The binder, an antibody Fv, covers a patch of strands and loops on the type 3 secretion system pilotin of Pseudomonas aeruginosa. Its heavy chain (HC) faces a stretch rich in acidic side chains, while its light chain (LC) lies over neighboring aromatic and aliphatic residues.

Target sequence: QPAPMSPKVTVGGSVGGVSLQARQAQLRLRLYAVVQGRMQTIAERRYRVSGLPLRYAFDLEVDRLEGEALYLRTELSWVGVAAVQASAWQQVAAGVDERVRLVRRDCFPNCTAARPEERSGND

Starting binder: VH: QVQLVQSGAEVKKPGASVKVSCKASGYTFENGNMHWVRQAPGQGLEWMGRIRPANGAAKYAPRLQDRVTMTRDTSTSTVYMELSSLRSEDTAVYYCARTLIKWDDFYWGQGTTVTVSS VL: DVVMTQSPLSLPVTLGQPASISCKSSQSLELEEVGNFLHWFQQRPGQSPRRLIYKASNRDSGVPDRFSGSGSGTDFTLKISRVEAEDVGVYYCMQNLRIPFTFGQGTRLEIK

Backbone model:
């Protein structure tokens, strides 16, 4: 007999706020939980896109939601170029359509140096 | 339209247990957490713990962990807090308070007075 | 446990004058790039608490702009620019970074 399905919640919405200027890009979305004073990565999604807005979703088992608050980091980079061109960081909730508005780095669209990543909770 | 309606006042003797209910309406019960906070007469607020109605998982304040149990009934959108081995210092107003999974948006019930006296 | 210490505990204020309440935590409430897990609640006489300020400086919906919050790390302040009669009550800071969540002792604001 299969185990009963755990209840699920969705964190999702749309990503926009910049023009891709007819270029192929990758979006990296990382979802974090705050657990006892620490940030922990709980999910990641990657999308290859040629335009925005993009609809995104994380379908999460409620049993895996250890933390009390959720945060989302979104990074845009061009295909073939490692450097982040635009990003966003925001608190999010399950069951809410969460819009992500990317903020350009000053070097956009020609960033070549990696930006130090925000702490991901990999400790 | 969010409402948290708590059960009525209780008078108990030391050593007994009390079970307070909190019925939620006006939002999707499974989308949030339900916290319990108590306030002794003339004193401040003490967080007792919280339950996640979606799966029934609870976390309790360590000082109360051995005496408190939180449960929920999703068919009635009701959360229960049971405190056992009551002492006079457990005399307080007991509040339920809801947060959505975006956690910061506390909405409080009306409070339930529990008096523990011999 | 994170200890939250408020001062003053009693704050008599003349109508129309400013008020200021300090809250200090025994541990930093700041997470880098997230902000401060410090919130302010108001409890009017005979009522349940309500949230005024979240994450140190953000006013909740429907809270008058005479209320403001500031601070970071371990030191936080709630200010009321012009106290009105309806502001009478007890004010609590609360941290929710670490379980158990803890409140300050409360500051009783009264009109003198």
């Amino acid at each position: 007999q299969p185990a009963p399905m755990s209840p699920k919640v969705t964190v999702g919405g749309s990503v926009g706020g910049v023009s891709l200027q007819a270029r192929q890009a990758q979006l990296r979305l990382r979802l974090y939980a705050v657990v006892q004073g620490r940030m922990q990565t709980i999910a990641e999604r990657r999308y290859r896109v040629s335009g925005l807005p993009l609809r995104y979703a994380f379908d999460l088992e409620v049993d895996r939601l250890e933390g009390e608050a959720l945060y989302l980091r979104t990074e845009l980079s061009w295909v073939g170029v490692a450097a982040v061109q635009a990003s966003a960081w925001q608190q999010v909730a399950a069951g809410v359509d969460e819009r992500v508005r990317l903020v350009r780095r000053d070097c956009f669209p020609n960033c070549t140096a990696a930006r130090p990543e925000e702490r991901s909770g990999n400790d | 339209q969010v409402q948290l309606v708590q059960s009525g006042a209780e008078v108990k003797k030391p050593g007994a247990s009390v079970k307070v209910s909190c019925k939620a309406s006006g939002y999707t019960f499974e989308n949030g957490n339900m916290h319990w906070v108590r306030q002794a007469p003339g004193q401040g607020l003490e967080w007792m713990g919280r339950i996640r109605p979606a799966n029934g998982a609870a976390k309790y304040a360590p000082r109360l962990q051995d005496r408190v149990t939180m449960t929920r009934d999703t068919s009635t959108s009701t959360v229960y807090m049971e405190l056992s081995s009551l002492r006079s210092e457990d005399t307080a107003v007991y509040y339920c308070a809801r947060t959505l999974i975006k956690w910061d948006d506390f909405y409080w019930g009306q409070g339930t007075t529990v008096t523990v006296s011999s | 446990d994170v200890v939250m210490t408020q001062s003053p505990l009693s704050l008599p204020v003349t109508l129309g004058q400013p008020a200021s309440i300090s809250c200090k935590s025994s541990q930093s409430l700041e997470l880098e790039e997230v902000g401060n897990f410090l919130h302010w609640f108001q409890q009017r006489p005979g009522q349940s608490p309500r949230r005024l300020i979240y994450k140190a400086s953000n006013r909740d919906s429907g809270v008058p702009d005479r209320f403001s919050g500031s601070g970071s790390g371990t030191d936080f302040t709630l200010k009321i620019s012009r106290v009105e009669a309806e502001d009478v009550g007890v004010y609590y800071c609360m941290q929710n970074l670490r379980i158990p969540f803890t409140f300050g002792q409360g500051t009783r604001l009264e009109i003198k």

Residues are numbered sequentially along each chain, and those without an HC or LC label belong to the target. At the start, HC Arg50 and HC Lys59 form salt bridges with Glu68, and CDR-L1 rests against target Val34, Met39, Tyr71 and Trp89. Each step makes one or more swaps in the parent, the best design so far, and is compared with it. All structures here are computed models, so every effect on binding is a prediction, not a measurement.

## Step 1: HC Trp103

HC Trp103→Gly, in CDR-H3, is predicted to leave binding about the same. The indole ring lies against Glu68, whereas glycine makes no consistent contact. HC Arg50 and HC Lys59 pick up interactions with Glu66, which may offset the loss. The parent is kept.

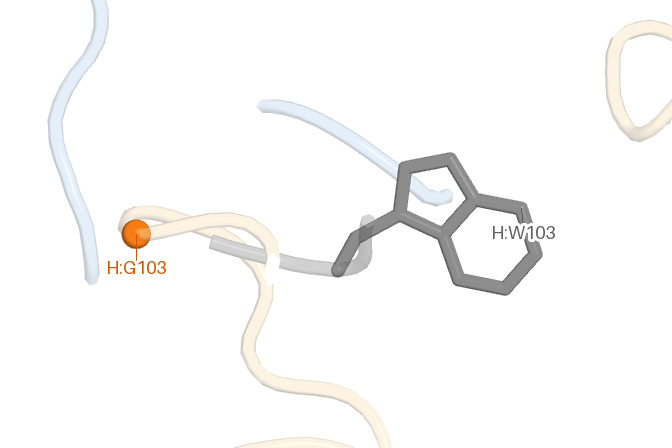
HC Trp103→Gly, with the old binder laid onto the new pose, the old side chain gray and the new one orange; target residues, blue in close-ups, are too distant to appear. Here and below, any dashes link polar atoms that lie close in one sampled model; the text follows the consensus of the predictions, so the two can differ.

## Step 2: LC Leu97

In CDR-L3, LC Leu97→Gln scores level with the parent and is not carried forward. Both residues sit against Gly37 and share a backbone-to-backbone hydrogen bond with it. That bond needs no particular side chain, which probably lets a polar residue stand in for a hydrophobic one.

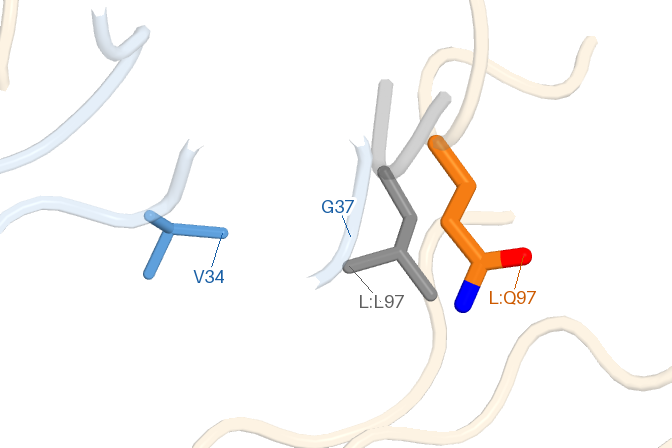
LC Leu97→Gln beside target Val34 and Gly37.

## Step 3: LC Arg98

The CDR-L3 swap LC Arg98→Asn is predicted to be tolerated, without benefit. Arginine lies along Gln36 and Gly37 and hydrogen-bonds to the Gln36 backbone; the shorter asparagine only grazes them. New packing of HC Ile101 against Val9 and Leu65 may compensate. The parent stands.

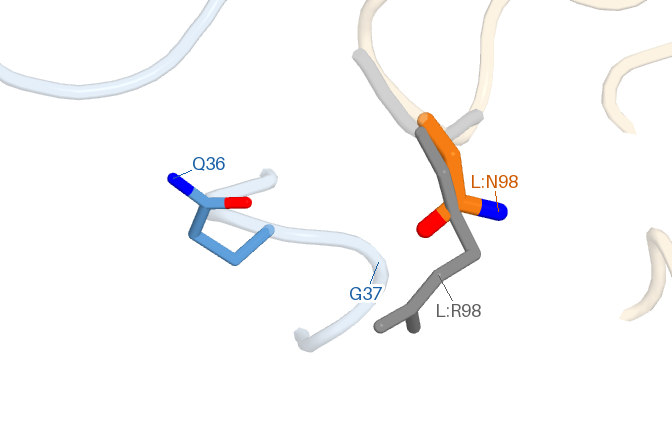
LC Arg98→Asn with target Gln36 and Gly37.

## Step 4: HC Arg52

Predicted binding hardly changes with HC Arg52→Leu in CDR-H2, and the swap is set aside. Arginine touches Val62 and hydrogen-bonds to the backbone of Leu65 and Gly67. Leucine's side chain cannot make such bonds and merely brushes Leu65 and Glu66, although HC Arg50 gains a bond to the same loop.

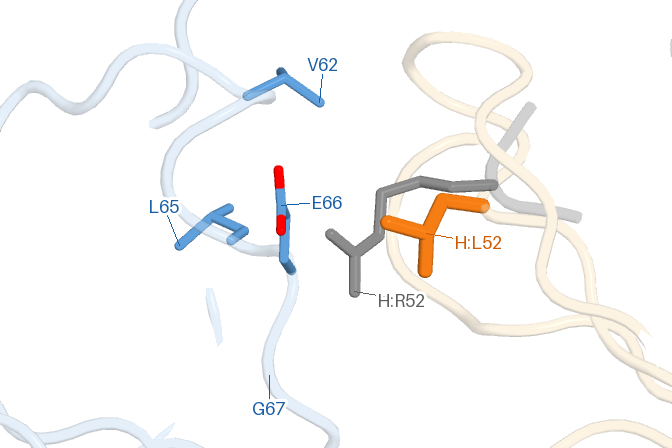
HC Arg52→Leu near target Val62, Leu65, Glu66 and Gly67.

## Step 5: LC Ile99

LC Ile99→Asn, in CDR-L3, scores about the same as the parent, which is retained. The backbone hydrogen bond from this position to Gln36 gives way to a marginal contact. HC contacts also rearrange, so the value of that bond alone is unclear.

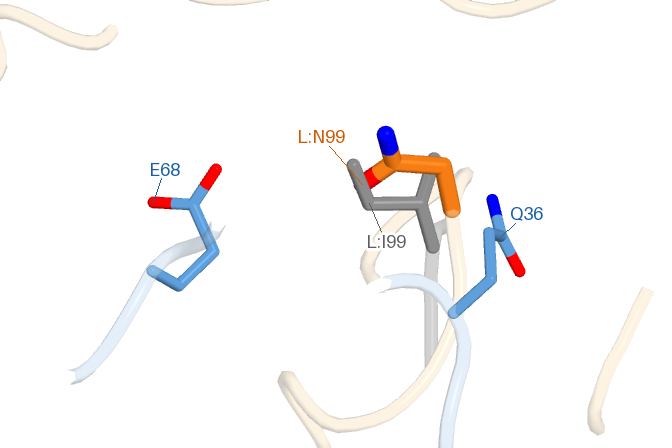
LC Ile99→Asn with target Gln36 and Glu68.

## Step 6: LC Glu33

LC Glu33→Phe in CDR-L1 is predicted to be neutral and is not adopted. Glutamate forms a salt bridge with Arg73 and meets Trp89 through both packing and a backbone hydrogen bond. Phenylalanine loses the polar interactions but lies against Trp89 and Arg119, apparently an even trade.

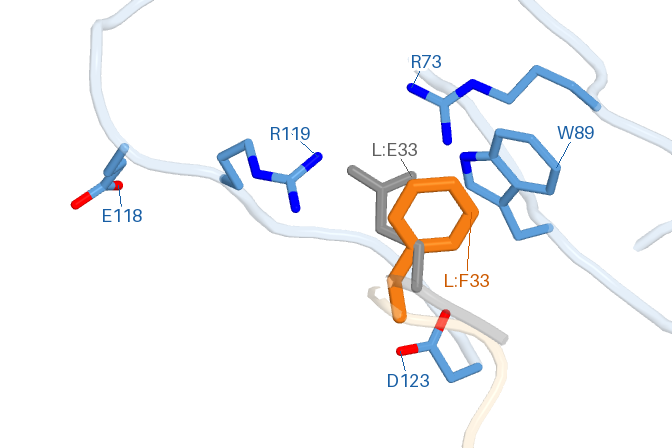
LC Glu33→Phe among target Arg73, Trp89, Glu118, Arg119 and Asp123.

## Step 7: HC Ala54

With HC Ala54→Trp in CDR-H2, the design scores on a par with the parent. Alanine touches Val62; the much larger indole instead meets Val9, Leu65 and Ala94, and the binder shifts on the target. Glu68 loses its salt bridge with HC Arg50 but gains hydrogen bonds from HC Asn33 and HC His35. Alanine stays.

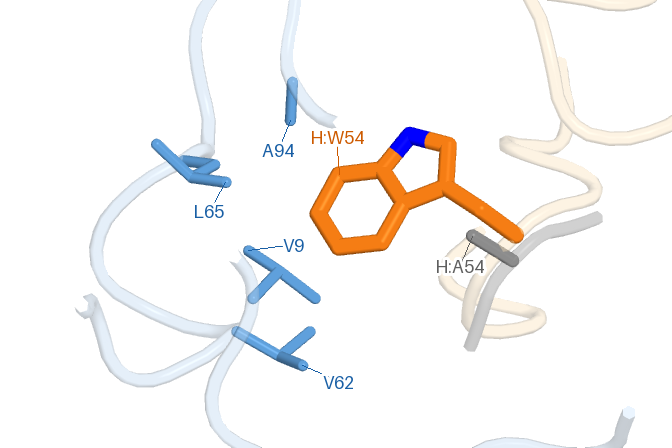
HC Ala54→Trp with target Val9, Val62, Leu65 and Ala94, the old binder laid onto the new pose.

## Step 8: LC Leu97

LC Leu97→Tyr is predicted to diminish binding and is dropped. Tyrosine keeps leucine's contacts with Gly37 and adds a hydrogen bond to its backbone, so the local contacts do not explain the decline. Nearby, CDR-L1 loses packing against Trp89 and Tyr71, and LC Arg98 loses its bond to Gln36. Since glutamine is tolerated here, the bulky ring may be unsettling its neighbors.

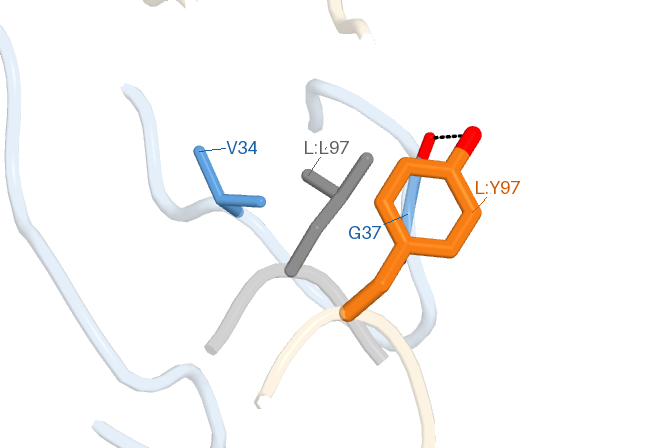
LC Leu97→Tyr beside target Val34 and Gly37.

## Step 9: HC Asn55 and HC Lys102

Together, HC Asn55→Thr in CDR-H2 and HC Lys102→Ala in CDR-H3 are predicted to be damaging. Threonine preserves the contact with Val62 and the hydrogen bond to Asp63. Alanine gives up lysine's salt bridge with Glu98, settles against Ala69 and Leu70, and bonds through its backbone to Gly67 and Gln91. HC Arg50 also loses its salt bridge with Glu68. Neither swap can be blamed alone, and neither is kept.

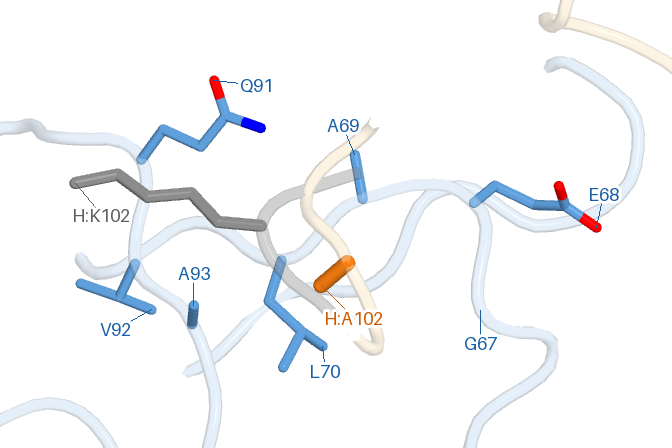
HC Lys102→Ala with target Gly67 to Leu70 and Gln91 to Ala93.

## Step 10: LC Glu33

The charge reversal LC Glu33→Lys makes little difference to predicted binding. Lysine retains the backbone bond and packing with Trp89 but puts a positive charge beside Arg73 in place of the salt bridge. As with phenylalanine, this suggests that the bridge contributes little. The parent is unchanged.

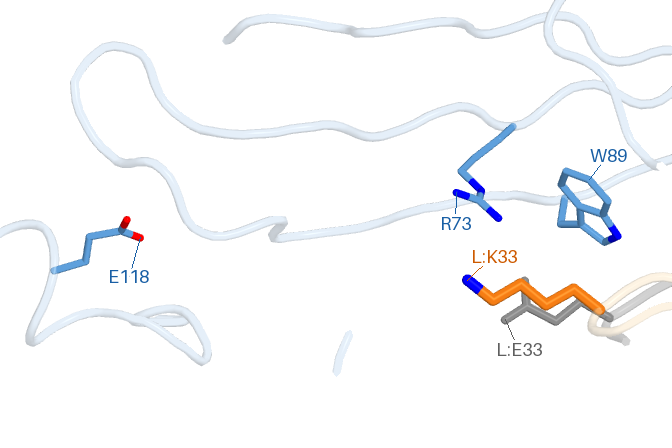
LC Glu33→Lys near target Arg73, Trp89 and Glu118.

## Step 11: HC Asp104 and LC Arg98

The pair HC Asp104→Ser and LC Arg98→Ser scores level with the parent and is not retained. The CDR-H3 aspartate only skims Gln91, so it has little contact to lose. In CDR-L3, serine forfeits arginine's bond to Gln36, as asparagine does in step 3, again suggesting that the long side chain is dispensable.

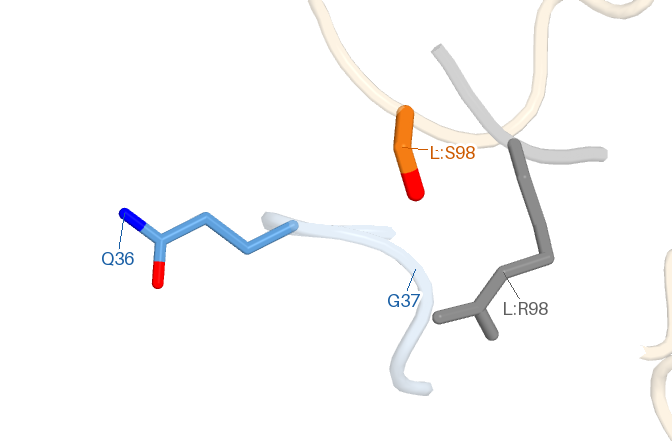
LC Arg98→Ser with target Gln36 and Gly37.

## Step 12: LC Glu32

LC Glu32→Tyr, in CDR-L1, is predicted to be tolerated but brings no gain. Neither side chain holds a lasting contact with the target, which plausibly explains why exchanging a charge for an aromatic ring matters so little. Glutamate remains.

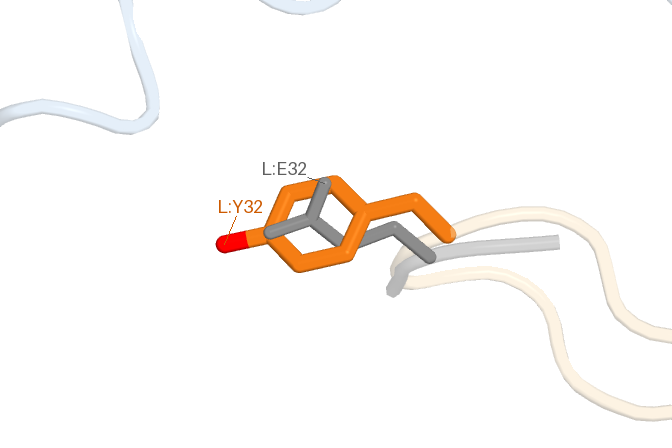
LC Glu32→Tyr, with no target residue near enough to draw.

## Step 13: HC Arg52 and HC Ile101

Combining HC Arg52→Leu with HC Ile101→Trp leaves predicted binding essentially unchanged. In CDR-H3, isoleucine touches Leu70, whereas tryptophan also spreads over Leu65, Gly67, Glu68 and Ala93. Against this, leucine lacks arginine's bonds to the target backbone, and the salt bridge from HC Arg50 to Glu68 disappears. Added packing and lost polar contacts may cancel out. The parent is kept.

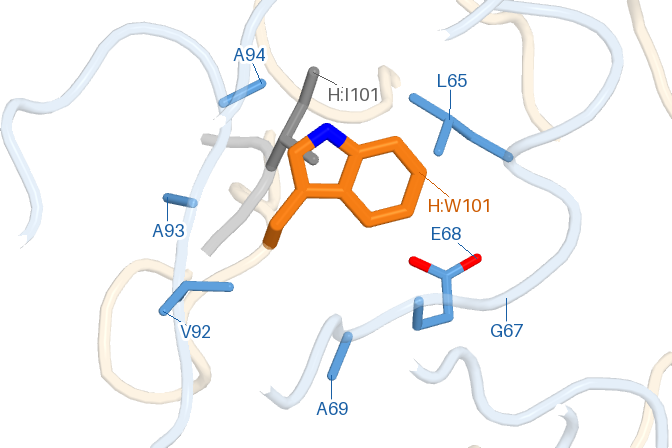
HC Ile101→Trp among target Leu65, Gly67 to Ala69 and Val92 to Ala94.

## Step 14: HC Asn33 and HC Ala57

HC Asn33→Ile in CDR-H1 and HC Ala57→Lys in CDR-H2 are jointly predicted to boost binding, and both enter the parent. Isoleucine, like asparagine, makes only glancing contact with Glu68. Lysine just reaches Asp63, where alanine has no stable contact. Extra positive charge may suit this acidic surface, but such faint contacts do not establish a cause, and the two effects cannot be separated.

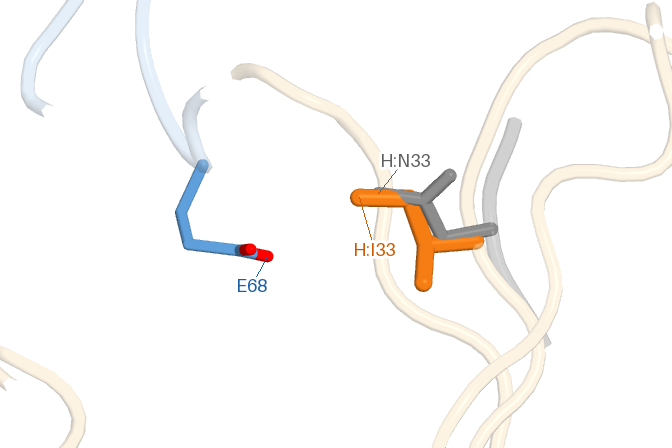
HC Asn33→Ile beside target Glu68.

## Step 15: HC Lys102

HC Lys102→Gly scores far above the parent and is carried forward. In the parent, lysine lies against Ala93 and forms a salt bridge with Glu98. Glycine instead uses its backbone to hydrogen-bond with the backbones of Glu68 and Leu70, and with Gln91. Around it, HC Arg52 gains a salt bridge with Glu68, HC Leu100 meets Ala93 and HC Asn31 meets Ala94.

Glycine's small size and conformational freedom probably let CDR-H3 fit closely against the target's main chain. Alanine also makes backbone bonds in step 9, but pairs with Gly67 instead. Its methyl group may prevent the same fit, though that variant has a second swap and a different parent.

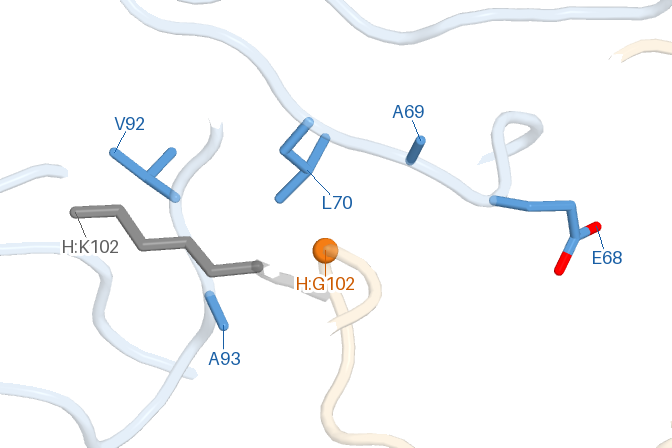
HC Lys102→Gly with target Glu68, Ala69, Leu70, Val92 and Ala93, the old binder laid onto the new pose.

## Step 16: HC Trp103

On the current parent, HC Trp103→Gly is predicted to be advantageous and is adopted. Tryptophan rests against Glu68 and Ala69, with a backbone bond to Gln91; glycine only brushes this area, while HC Lys57 gains a salt bridge with Asp63. The same swap is neutral in step 1, so its benefit appears to depend on the swaps adopted since. Removing the ring may help the HC loops settle, though the local contacts alone do not explain the gain.

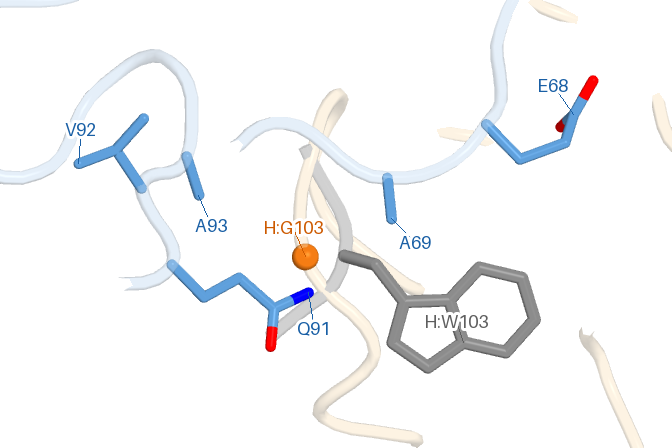
HC Trp103→Gly with target Glu68, Ala69 and Gln91 to Ala93.

## The resulting design and what the predictions favor

The best design carries HC Asn33→Ile, HC Ala57→Lys, HC Lys102→Gly and HC Trp103→Gly, with the LC unchanged. It scores far above the start, and its interface is modeled with confidence.

Final binder: VH: QVQLVQSGAEVKKPGASVKVSCKASGYTFENGIMHWVRQAPGQGLEWMGRIRPANGKAKYAPRLQDRVTMTRDTSTSTVYMELSSLRSEDTAVYYCARTLIGGDDFYWGQGTTVTVSS VL: DVVMTQSPLSLPVTLGQPASISCKSSQSLELEEVGNFLHWFQQRPGQSPRRLIYKASNRDSGVPDRFSGSGSGTDFTLKISRVEAEDVGVYYCMQNLRIPFTFGQGTRLEIK

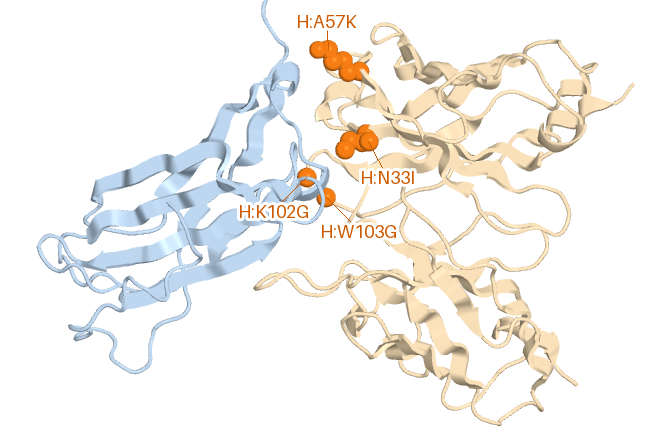
The whole final complex, with the target pale blue, the binder pale orange and the side chains that differ from the start as orange spheres.

Above all, the predictions favor a CDR-H3 that meets this target through its backbone. Glycine at HC 102 bonds with Glu68, Leu70 and Gln91, and a second glycine at HC 103 helps in that setting. Aliphatic residues at HC 100 and HC 101 cover Ala93 and Val9. In CDR-H2, basic and polar side chains suit the acidic stretch: HC Arg50 and HC Lys59 pair with Glu68, HC Lys57 and HC Asn55 engage Asp63, and HC Arg52 bonds to the loop backbone, although leucine is tolerated there in the starting design.

On the LC side, hydrophobic LC Leu31, LC Val34 and LC Phe37 cover target Val34, Met39, Tyr71 and Trp89, a role inferred from contacts alone. LC positions 32, 33, 98 and 99 accept the alternatives tried without gain. The predictions argue against tyrosine at LC 97, against pairing threonine at HC 55 with alanine at HC 102, and against keeping large side chains at HC 102 and HC 103. Adding aromatic bulk to widen the contact brings no predicted benefit in any variant tried.